Q: What are the target and the starting binder?

A: The target is Mediator of RNA polymerase II transcription subunit 11 from Phtheirospermum japonicum: MDPQSHATSLQRLQNVEKRIVTVLELAGAVMEEMTNPSPPRKELVNNYCSEIMQSVKDIQATLRDKIRSACEYRPNQLAVD

The starting binder is a nanobody: QVQLQESGGGLVQAGESLRLSCAASGGTFSSYKMGWFRQAPGKEREFVASISRSGIIRYAMDFVKGRFTISRDNSKNTLYLQMNSLKPEDTAVYYCAADQVTTLRNREEYYDYWGQGTQVTVSS

Predicted structure:
Amino acid sequence: MDPQSHATSLQRLQNVEKRIVTVLELAGAVMEEMTNPSPPRKELVNNYCSEIMQSVKDIQATLRDKIRSACEYRPNQLAVD
Amino acid sequence: QVQLQESGGGLVQAGESLRLSCAASGGTFSSYKMGWFRQAPGKEREFVASISRSGIIRYAMDFVKGRFTISRDNSKNTLYLQMNSLKPEDTAVYYCAADQVTTLRNREEYYDYWGQGTQVTVSS
């Protein structure tokens, strides 16, 4: 059994967890900026939102990959939408 | 899976400037948060600066921010560190690092890929 193959699969799931935490941290940073007495820094807020959207997309891609792998144990299915 | 190679280090006099480069290959550079770390002799590796894939920049301390500038060029797959007004205490091996997962966390253990480092020596 190849320990690196097992660790790589586990690392992918651990990375999803870290990306979820990252999304929460970025959302907190946006909320903190919005509660600042000074006007929100628009460019910074835009960058936070962009990072959130990219991180959510990465989470979705990883989860869809895992679901597709599980579904491929059914030999009469050739593609998954 | 990304490979990182630093360059631009050397010996300079106090007060001079130096620009470090980090070339990335073997991965999609634009998807990484990039960082610079340094390690002085006998000390632990310390965070210097980071830049996220969307351009969020962090510096370790305000006085470093005033002298150092991090930037990236995604079209050239290259990370930069501009170091101005160099002081002898800036003498260290400087490391380029990459992290695909986090944005706001900059401790050494969050970075998965590392270059071999480039020596910067600042003499008085």
């Amino acid at each position: 059994m190849d320990p690196q193959s097992h660790a790589t699969s586990l690392q992918r799931l651990q990375n999803v967890e870290k990306r979820i935490v990252t999304v929460l941290e970025l959302a907190g940073a946006v909320m903190e900026e919005m509660t600042n007495p000074s006007p929100p820094r628009k460019e910074l807020v835009n960058n936070y939102c962009s990072e959130i959207m990219q991180s959510v997309k990465d989470i979705q891609a990883t989860l869809r990959d895992k679901i597709r792998s599980a579904c491929e144990y059914r030999p009469n299915q050739l593609a998954v939408d | 899976q990304v490979q990182l190679q630093e360059s631009g280090g050397g010996l300079v006099q106090a007060g001079e400037s130096l620009r470090l480069s980090c070339a990335a290959s073997g991965g999609t550079f634009s998807s990484y948060k990039m960082g610079w770390f340094r390690q002085a002799p006998g000390k632990e590796r310390e965070f210097v600066a980071s830049i996220s894939r969307s351009g969020i920049i962090r510096y370790a301390m305000d006085f470093v921010k005033g002298r150092f500038t991090i930037s990236r060029d995604n079209s050239k797959n290259t990370l930069y560190l501009q170091m101005n007004s160099l002081k002898p205490e800036d003498t260290a091996v400087y490391y380029c690092a990459a992290d695909q997962v986090t944005t706001l966390r900059n401790r050494e253990e969050y970075y998965d890929y590392w270059g071999q480092g480039t020596q910067v020596t600042v003499s008085s």

Q: Where do they meet?

A: The nanobody's CDR2 and CDR3 loops rest on two helical stretches of the target, N15 to L26 and N47 to D58. Numbering runs sequentially along each chain, without an antibody scheme. All structures and binding outcomes here are computed rather than measured.

Q: The first candidate is R53S. This CDR2 arginine forms a salt bridge with target D58, hydrogen-bonds to E51 and Q54, and lies near the like-charged R19. Stronger, weaker or unchanged?

A: Much weaker, by prediction, with no reliable pose. Serine probably cannot replace the arginine's reach and charge.

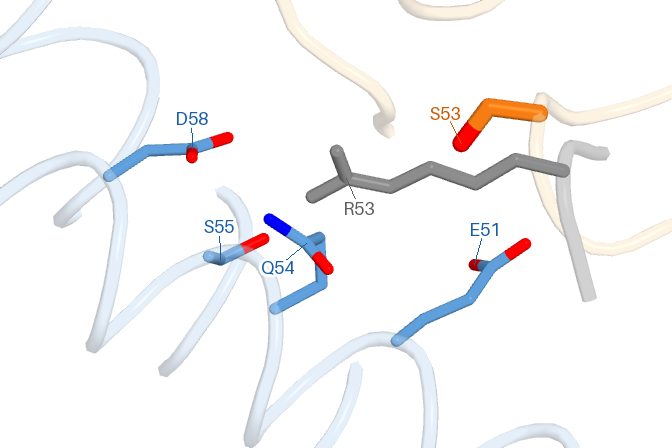
R53S beside target E51, Q54 and D58, with the old side chain gray, the new orange and target residues blue. Here and below, any dashes link polar atoms that lie close in one sampled model; the discussion ignores those that don't recur across predictions.

Q: Binder I56 packs against target N47, Y48 and E51. Which binds more tightly, I56T or the working design?

A: The working design, in the model. Threonine hydrogen-bonds to target N47 but gives up the packing, and CDR3 loses contacts too. A larger nonpolar side chain seems to suit this spot.

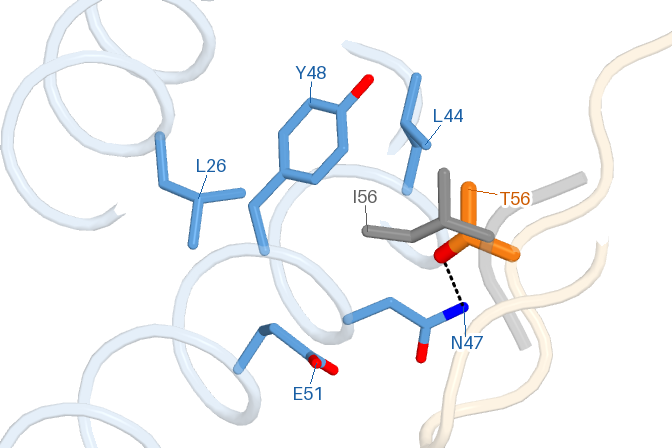
I56T with target N47, Y48 and E51.

Q: Binder S54 hydrogen-bonds to target E51 and the backbone of N47. Keep or drop S54R?

A: Drop it; predicted binding suffers badly, and no dependable pose emerges. Arginine's broad tip may fit poorly where serine made close hydrogen bonds.

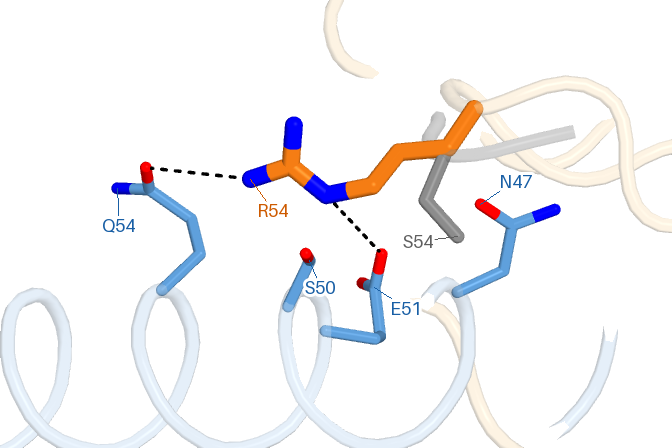
S54R with target N47, S50, E51 and Q54.

Q: Next come S52L, R53Q, S54R and T103I together. All the old residues hydrogen-bond to target E51, and T103, in CDR3, also packs against L26. Stronger, weaker or the same?

A: Predicted to be far weaker, without a credible pose. S54R alone could account for that, so the other changes cannot be judged.

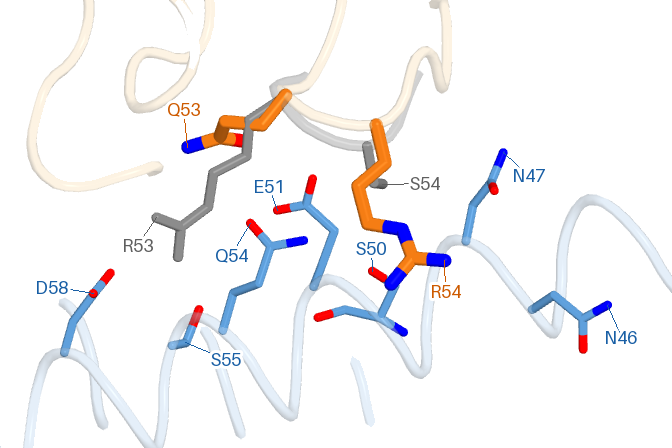
S54R and R53Q laid onto the earlier pose, near target E51, Q54 and D58.

Q: T103G alone removes the side chain touching target L26 and E51. Does the candidate or the working design bind better?

A: The working design, by a wide computed margin. The candidate has no convincing pose; glycine may loosen the loop as well as erase contacts.

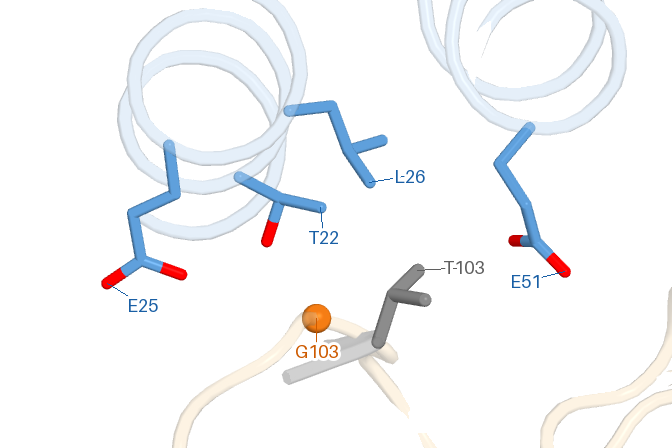
T103G with target T22, L26 and E51.

Q: Binder G55, in CDR2, only grazes target N47. Would you keep G55N?

A: Keep it; predicted binding improves, so it joins the working design. Its backbone hydrogen-bonds to target N47, and neighboring binder residues gain bonds to target S50 and S55 while some others disappear. The benefit may come from a resettled loop.

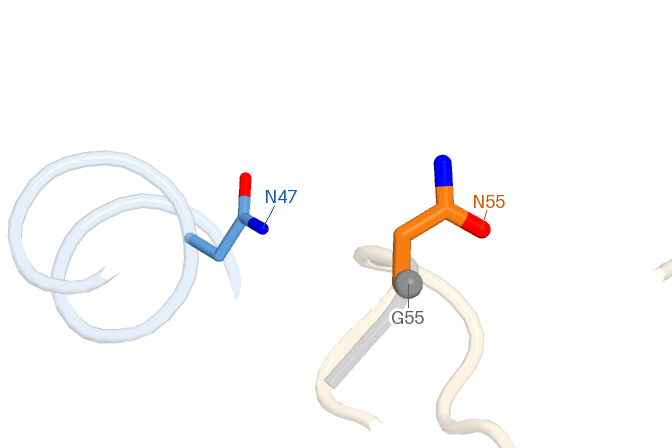
G55N beside target N47.

Q: Binder T102, in CDR3, brushes target R19, T22, E51 and S55. Is T102N stronger, weaker or no different?

A: Stronger in the model, and carried forward. Asparagine packs against target E51 and binder Y110 meets target K18, although CDR2 loses some hydrogen bonds. The slightly longer side chain may fill the gap better.

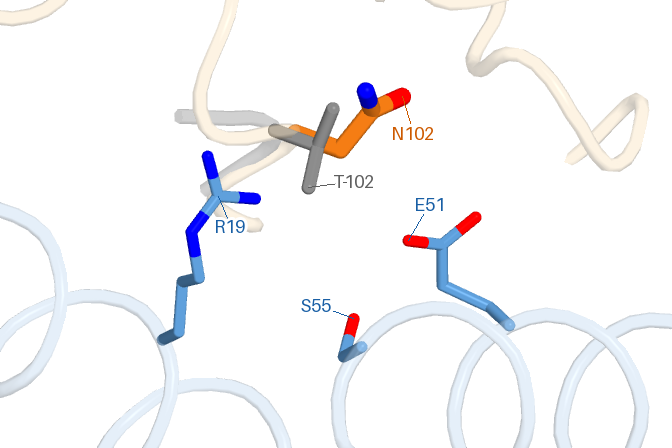
T102N with target R19, E51 and S55.

Q: Now R53Q, S54R, N102K and L104H. R53 pairs with target E51 and D58, S54 and N102 touch E51, and L104 packs against E25 and L26. How does this compare with the working design?

A: The working design is predicted to bind far better, and the candidate finds no trustworthy pose. Lost salt bridges and S54R are both suspects.

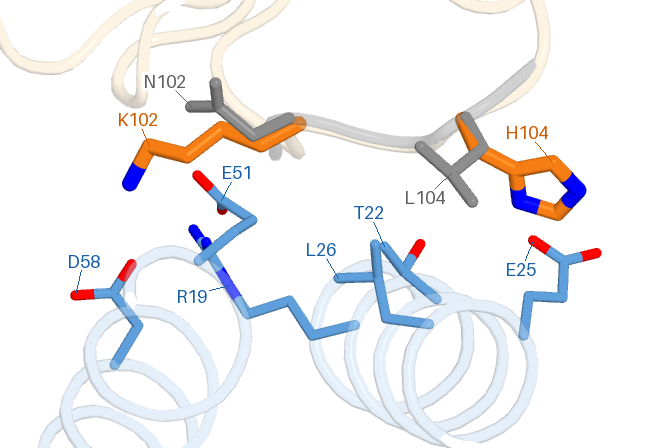
L104H and N102K laid onto the earlier pose, near target E25, L26 and E51.

Q: Take S54K, R58Q, Q100E and L104F. S54 hydrogen-bonds to target E51 and Q54, binder R58 has no lasting contact, Q100 skims N15 and R19, and L104 rests on E25 and L26. Keep or drop?

A: Keep all four; computed binding improves. K54 hydrogen-bonds to target N47 and S50 and lies along E51 and Q54, while F104 extends its packing to Y48. Binder I56 also reaches target L26. Q58 and E100 contribute little direct contact. Broader packing is a plausible cause, but no single change can take the credit.

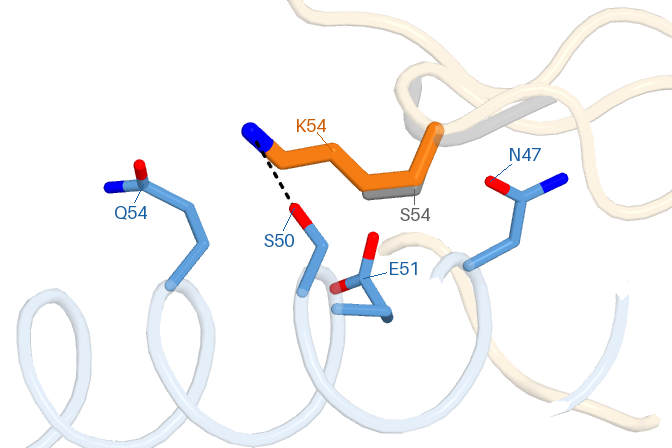
S54K with target N47, S50, E51 and Q54.

Q: Binder N102 now sits only lightly against target T22 and E51. Does N102S strengthen binding, weaken it or leave it alone?

A: It weakens predicted binding sharply. Serine makes the same faint contacts, but K54 loses target S50 and I56 loses L26, despite new hydrogen bonds elsewhere. The effect is probably indirect, through loop positioning.

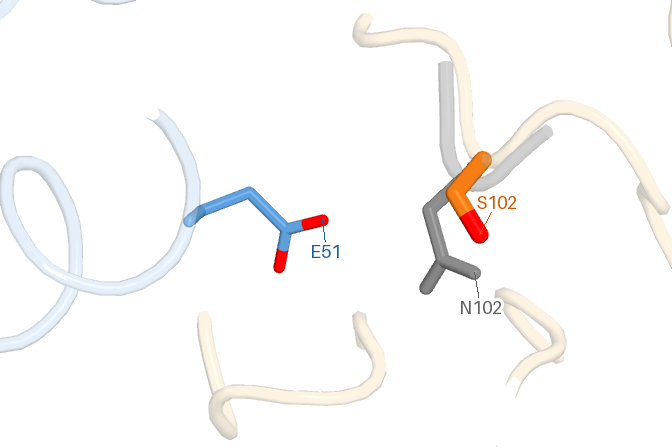
N102S beside target E51.

Q: Binder N55 now hardly touches target N47. Which binds more tightly, N55D or the working design?

A: Neither; they look equivalent in the model, so N55 stays. Aspartate is just as peripheral, which may be why its charge matters little.

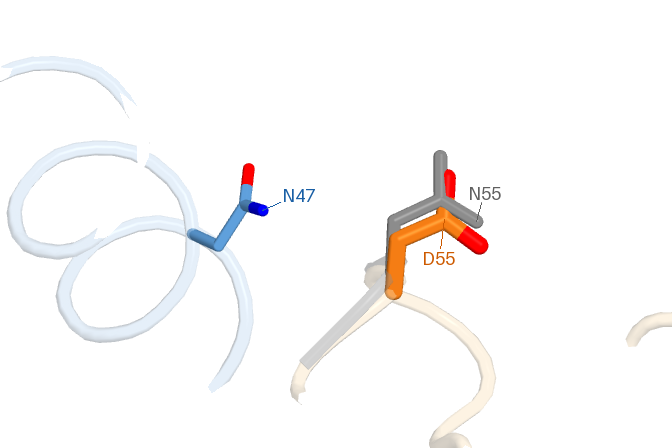
N55D beside target N47.

Q: Binder V101, in CDR3, packs against target N15, K18 and R19, and its backbone bonds to R19. Is V101N worth keeping?

A: Either way; predicted binding hardly shifts, and V101 stays. Asparagine preserves the packing and hydrogen-bonds to target N15 and R19. Those bonds may merely repay the cost of shedding water.

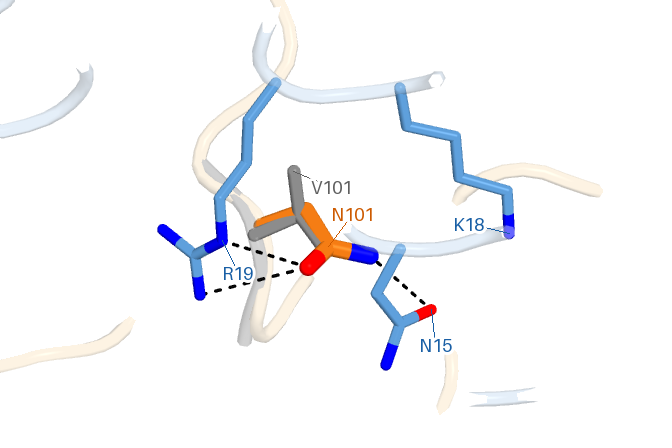
V101N with target N15, K18 and R19.

Q: Consider R53F, K54R, N55Y and F104W. R53 holds target E51 and D58, K54 bonds to N47 and S50, N55 skims N47, and F104 covers E25, L26 and Y48. Stronger, weaker or unchanged?

A: Far weaker by prediction, with no reliable pose. The added bulk or lost salt bridges could be responsible.

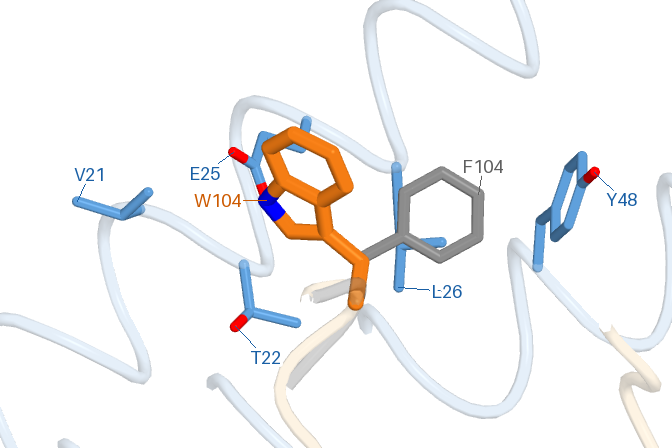
F104W laid onto the earlier pose, near target E25, L26 and Y48.

Q: R53P replaces the arginine that pairs with target E51 and D58 and packs against Q54. Candidate or working design?

A: The working design is expected to bind much more tightly. Proline only brushes target E51, and new hydrogen bonds from binder S52 and N102 to that residue do not compensate. As with serine, losing the long, charged side chain seems costly.

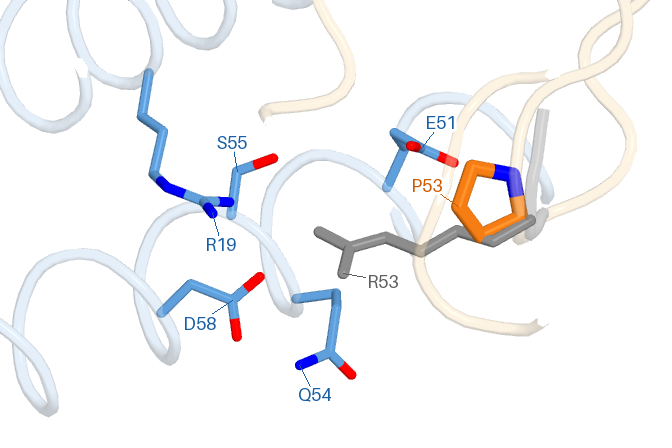
R53P with target E51, Q54 and D58.

Q: Next are E100M, T103A, F104W and R105Q, all in CDR3. E100 skims target R19, T103 now only brushes K18 and T22, F104 packs against E25, L26 and Y48, and R105 forms a salt bridge with E25. Keep or drop?

A: Drop them; modelled binding falls steeply. W104 gains target T22 but loses Y48, Q105 lacks the salt bridge, and M100 and A103 make scant contact. Either loss may matter, though the changes cannot be separated.

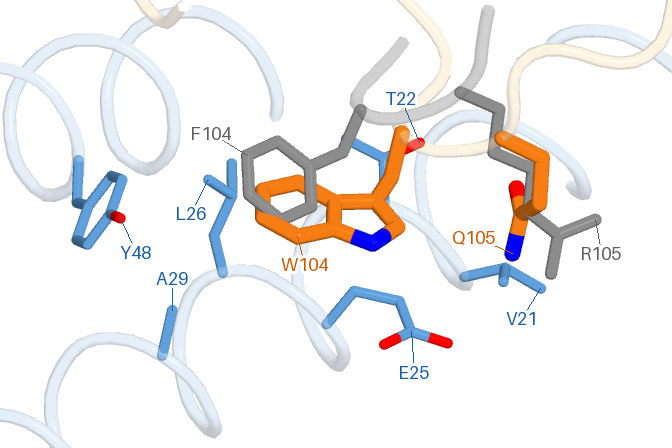
F104W and R105Q with target T22, E25, L26 and Y48.

Q: And R53Q, N102T, F104W and Y110E? R53 bridges target E51 and D58, N102 grazes T22 and E51, F104 covers E25, L26 and Y48, and Y110 has no stable contact. Stronger, weaker or the same?

A: Much weaker in the prediction, with no dependable pose. Removing R53 is a likely contributor, given the single changes there.

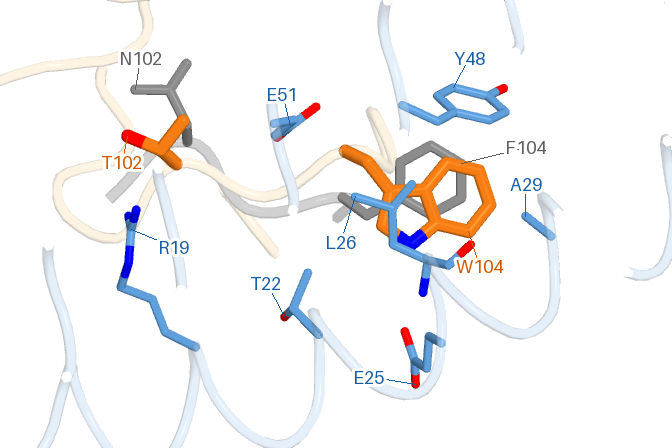
F104W and N102T with target T22, L26, Y48 and E51.

Q: Another candidate combines I56A, N102I, T103D and F104Y. I56 and F104 both pack against target L26 and Y48, while N102 and T103 lightly touch T22. Does it or the working design bind more tightly?

A: The working design, by a large predicted margin; the candidate has no credible pose. Alanine probably sacrifices packing, and aspartate may be unwelcome near target E25 and E51.

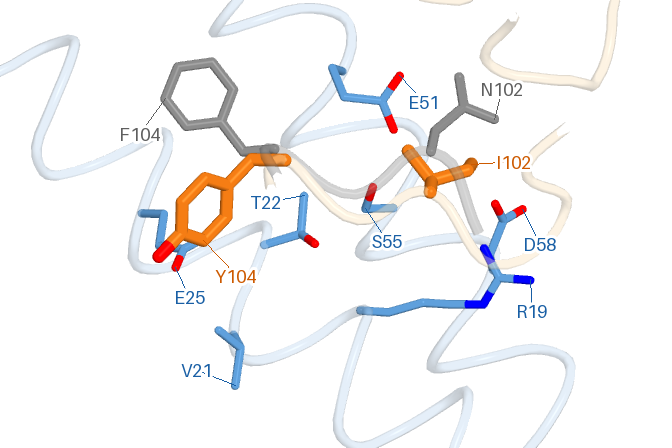
F104Y and N102I laid onto the earlier pose, near target T22, E25 and E51.

Q: Binder S52 now has only slight contact with target E51. Would you keep S52K?

A: Drop it; computed binding suffers greatly. Lysine forms no salt bridge and merely grazes target T22, while binder K54 and I56 lose packing. Its length may disturb how CDR2 sits.

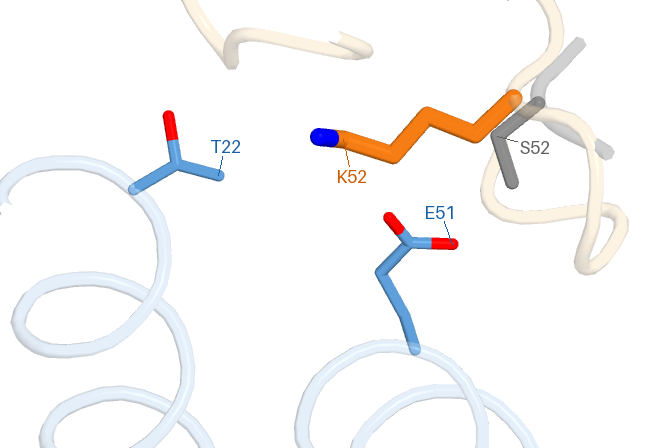
S52K with target T22 and E51.

Q: N102R puts arginine where asparagine skims target T22 and E51. Stronger, weaker or unchanged?

A: Predicted to be far weaker, with no convincing pose. Arginine may be too large here, or repelled by target R19.

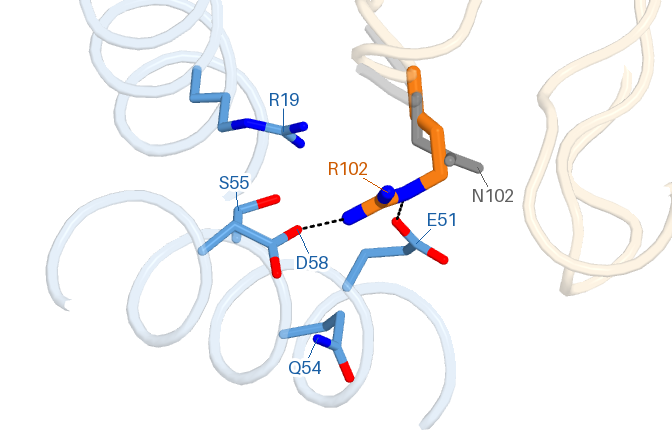
N102R with target R19, E51, Q54 and D58.

Q: Which design is best overall?

A: The one carrying S54K, G55N, R58Q, Q100E, T102N and L104F. It is predicted to bind far better than the start, with a confidently modelled interface: QVQLQESGGGLVQAGESLRLSCAASGGTFSSYKMGWFRQAPGKEREFVASISRKNIIQYAMDFVKGRFTISRDNSKNTLYLQMNSLKPEDTAVYYCAADEVNTFRNREEYYDYWGQGTQVTVSS

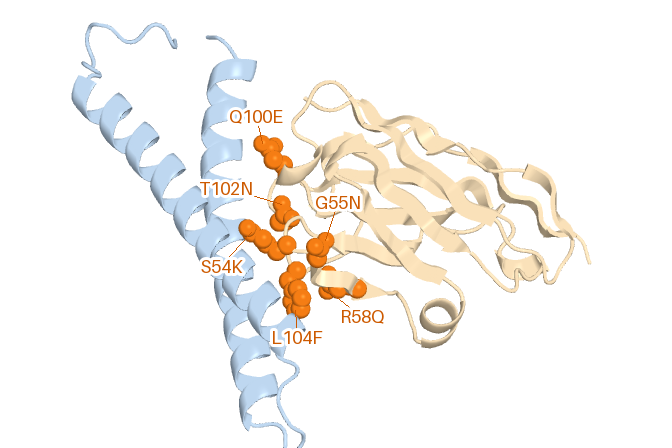
The final complex, with the target pale blue, the binder pale orange and side chains that differ from the start as orange spheres.

Q: What does this target want from a binder?

A: The predictions favor positive side chains that reach its acidic residues: binder R53 for target E51 and D58 and, less firmly established, R105 for E25. They favor nonpolar packing over target L26 and Y48, supplied by I56 and F104. K54 lies along target S50, E51 and Q54, though it and F104 are supported only as part of a group. Valine or asparagine serves at binder 101, against target N15, K18 and R19. Asparagine does best among the residues tried at 102, and asparagine or aspartate suits 55.

The predictions argue against replacing R53, shrinking I56, putting glycine at 103 or serine at 102, and placing lysine at 52 or arginine at 54 or 102. A positive charge near target E51 appears to help only where the side chain also fits.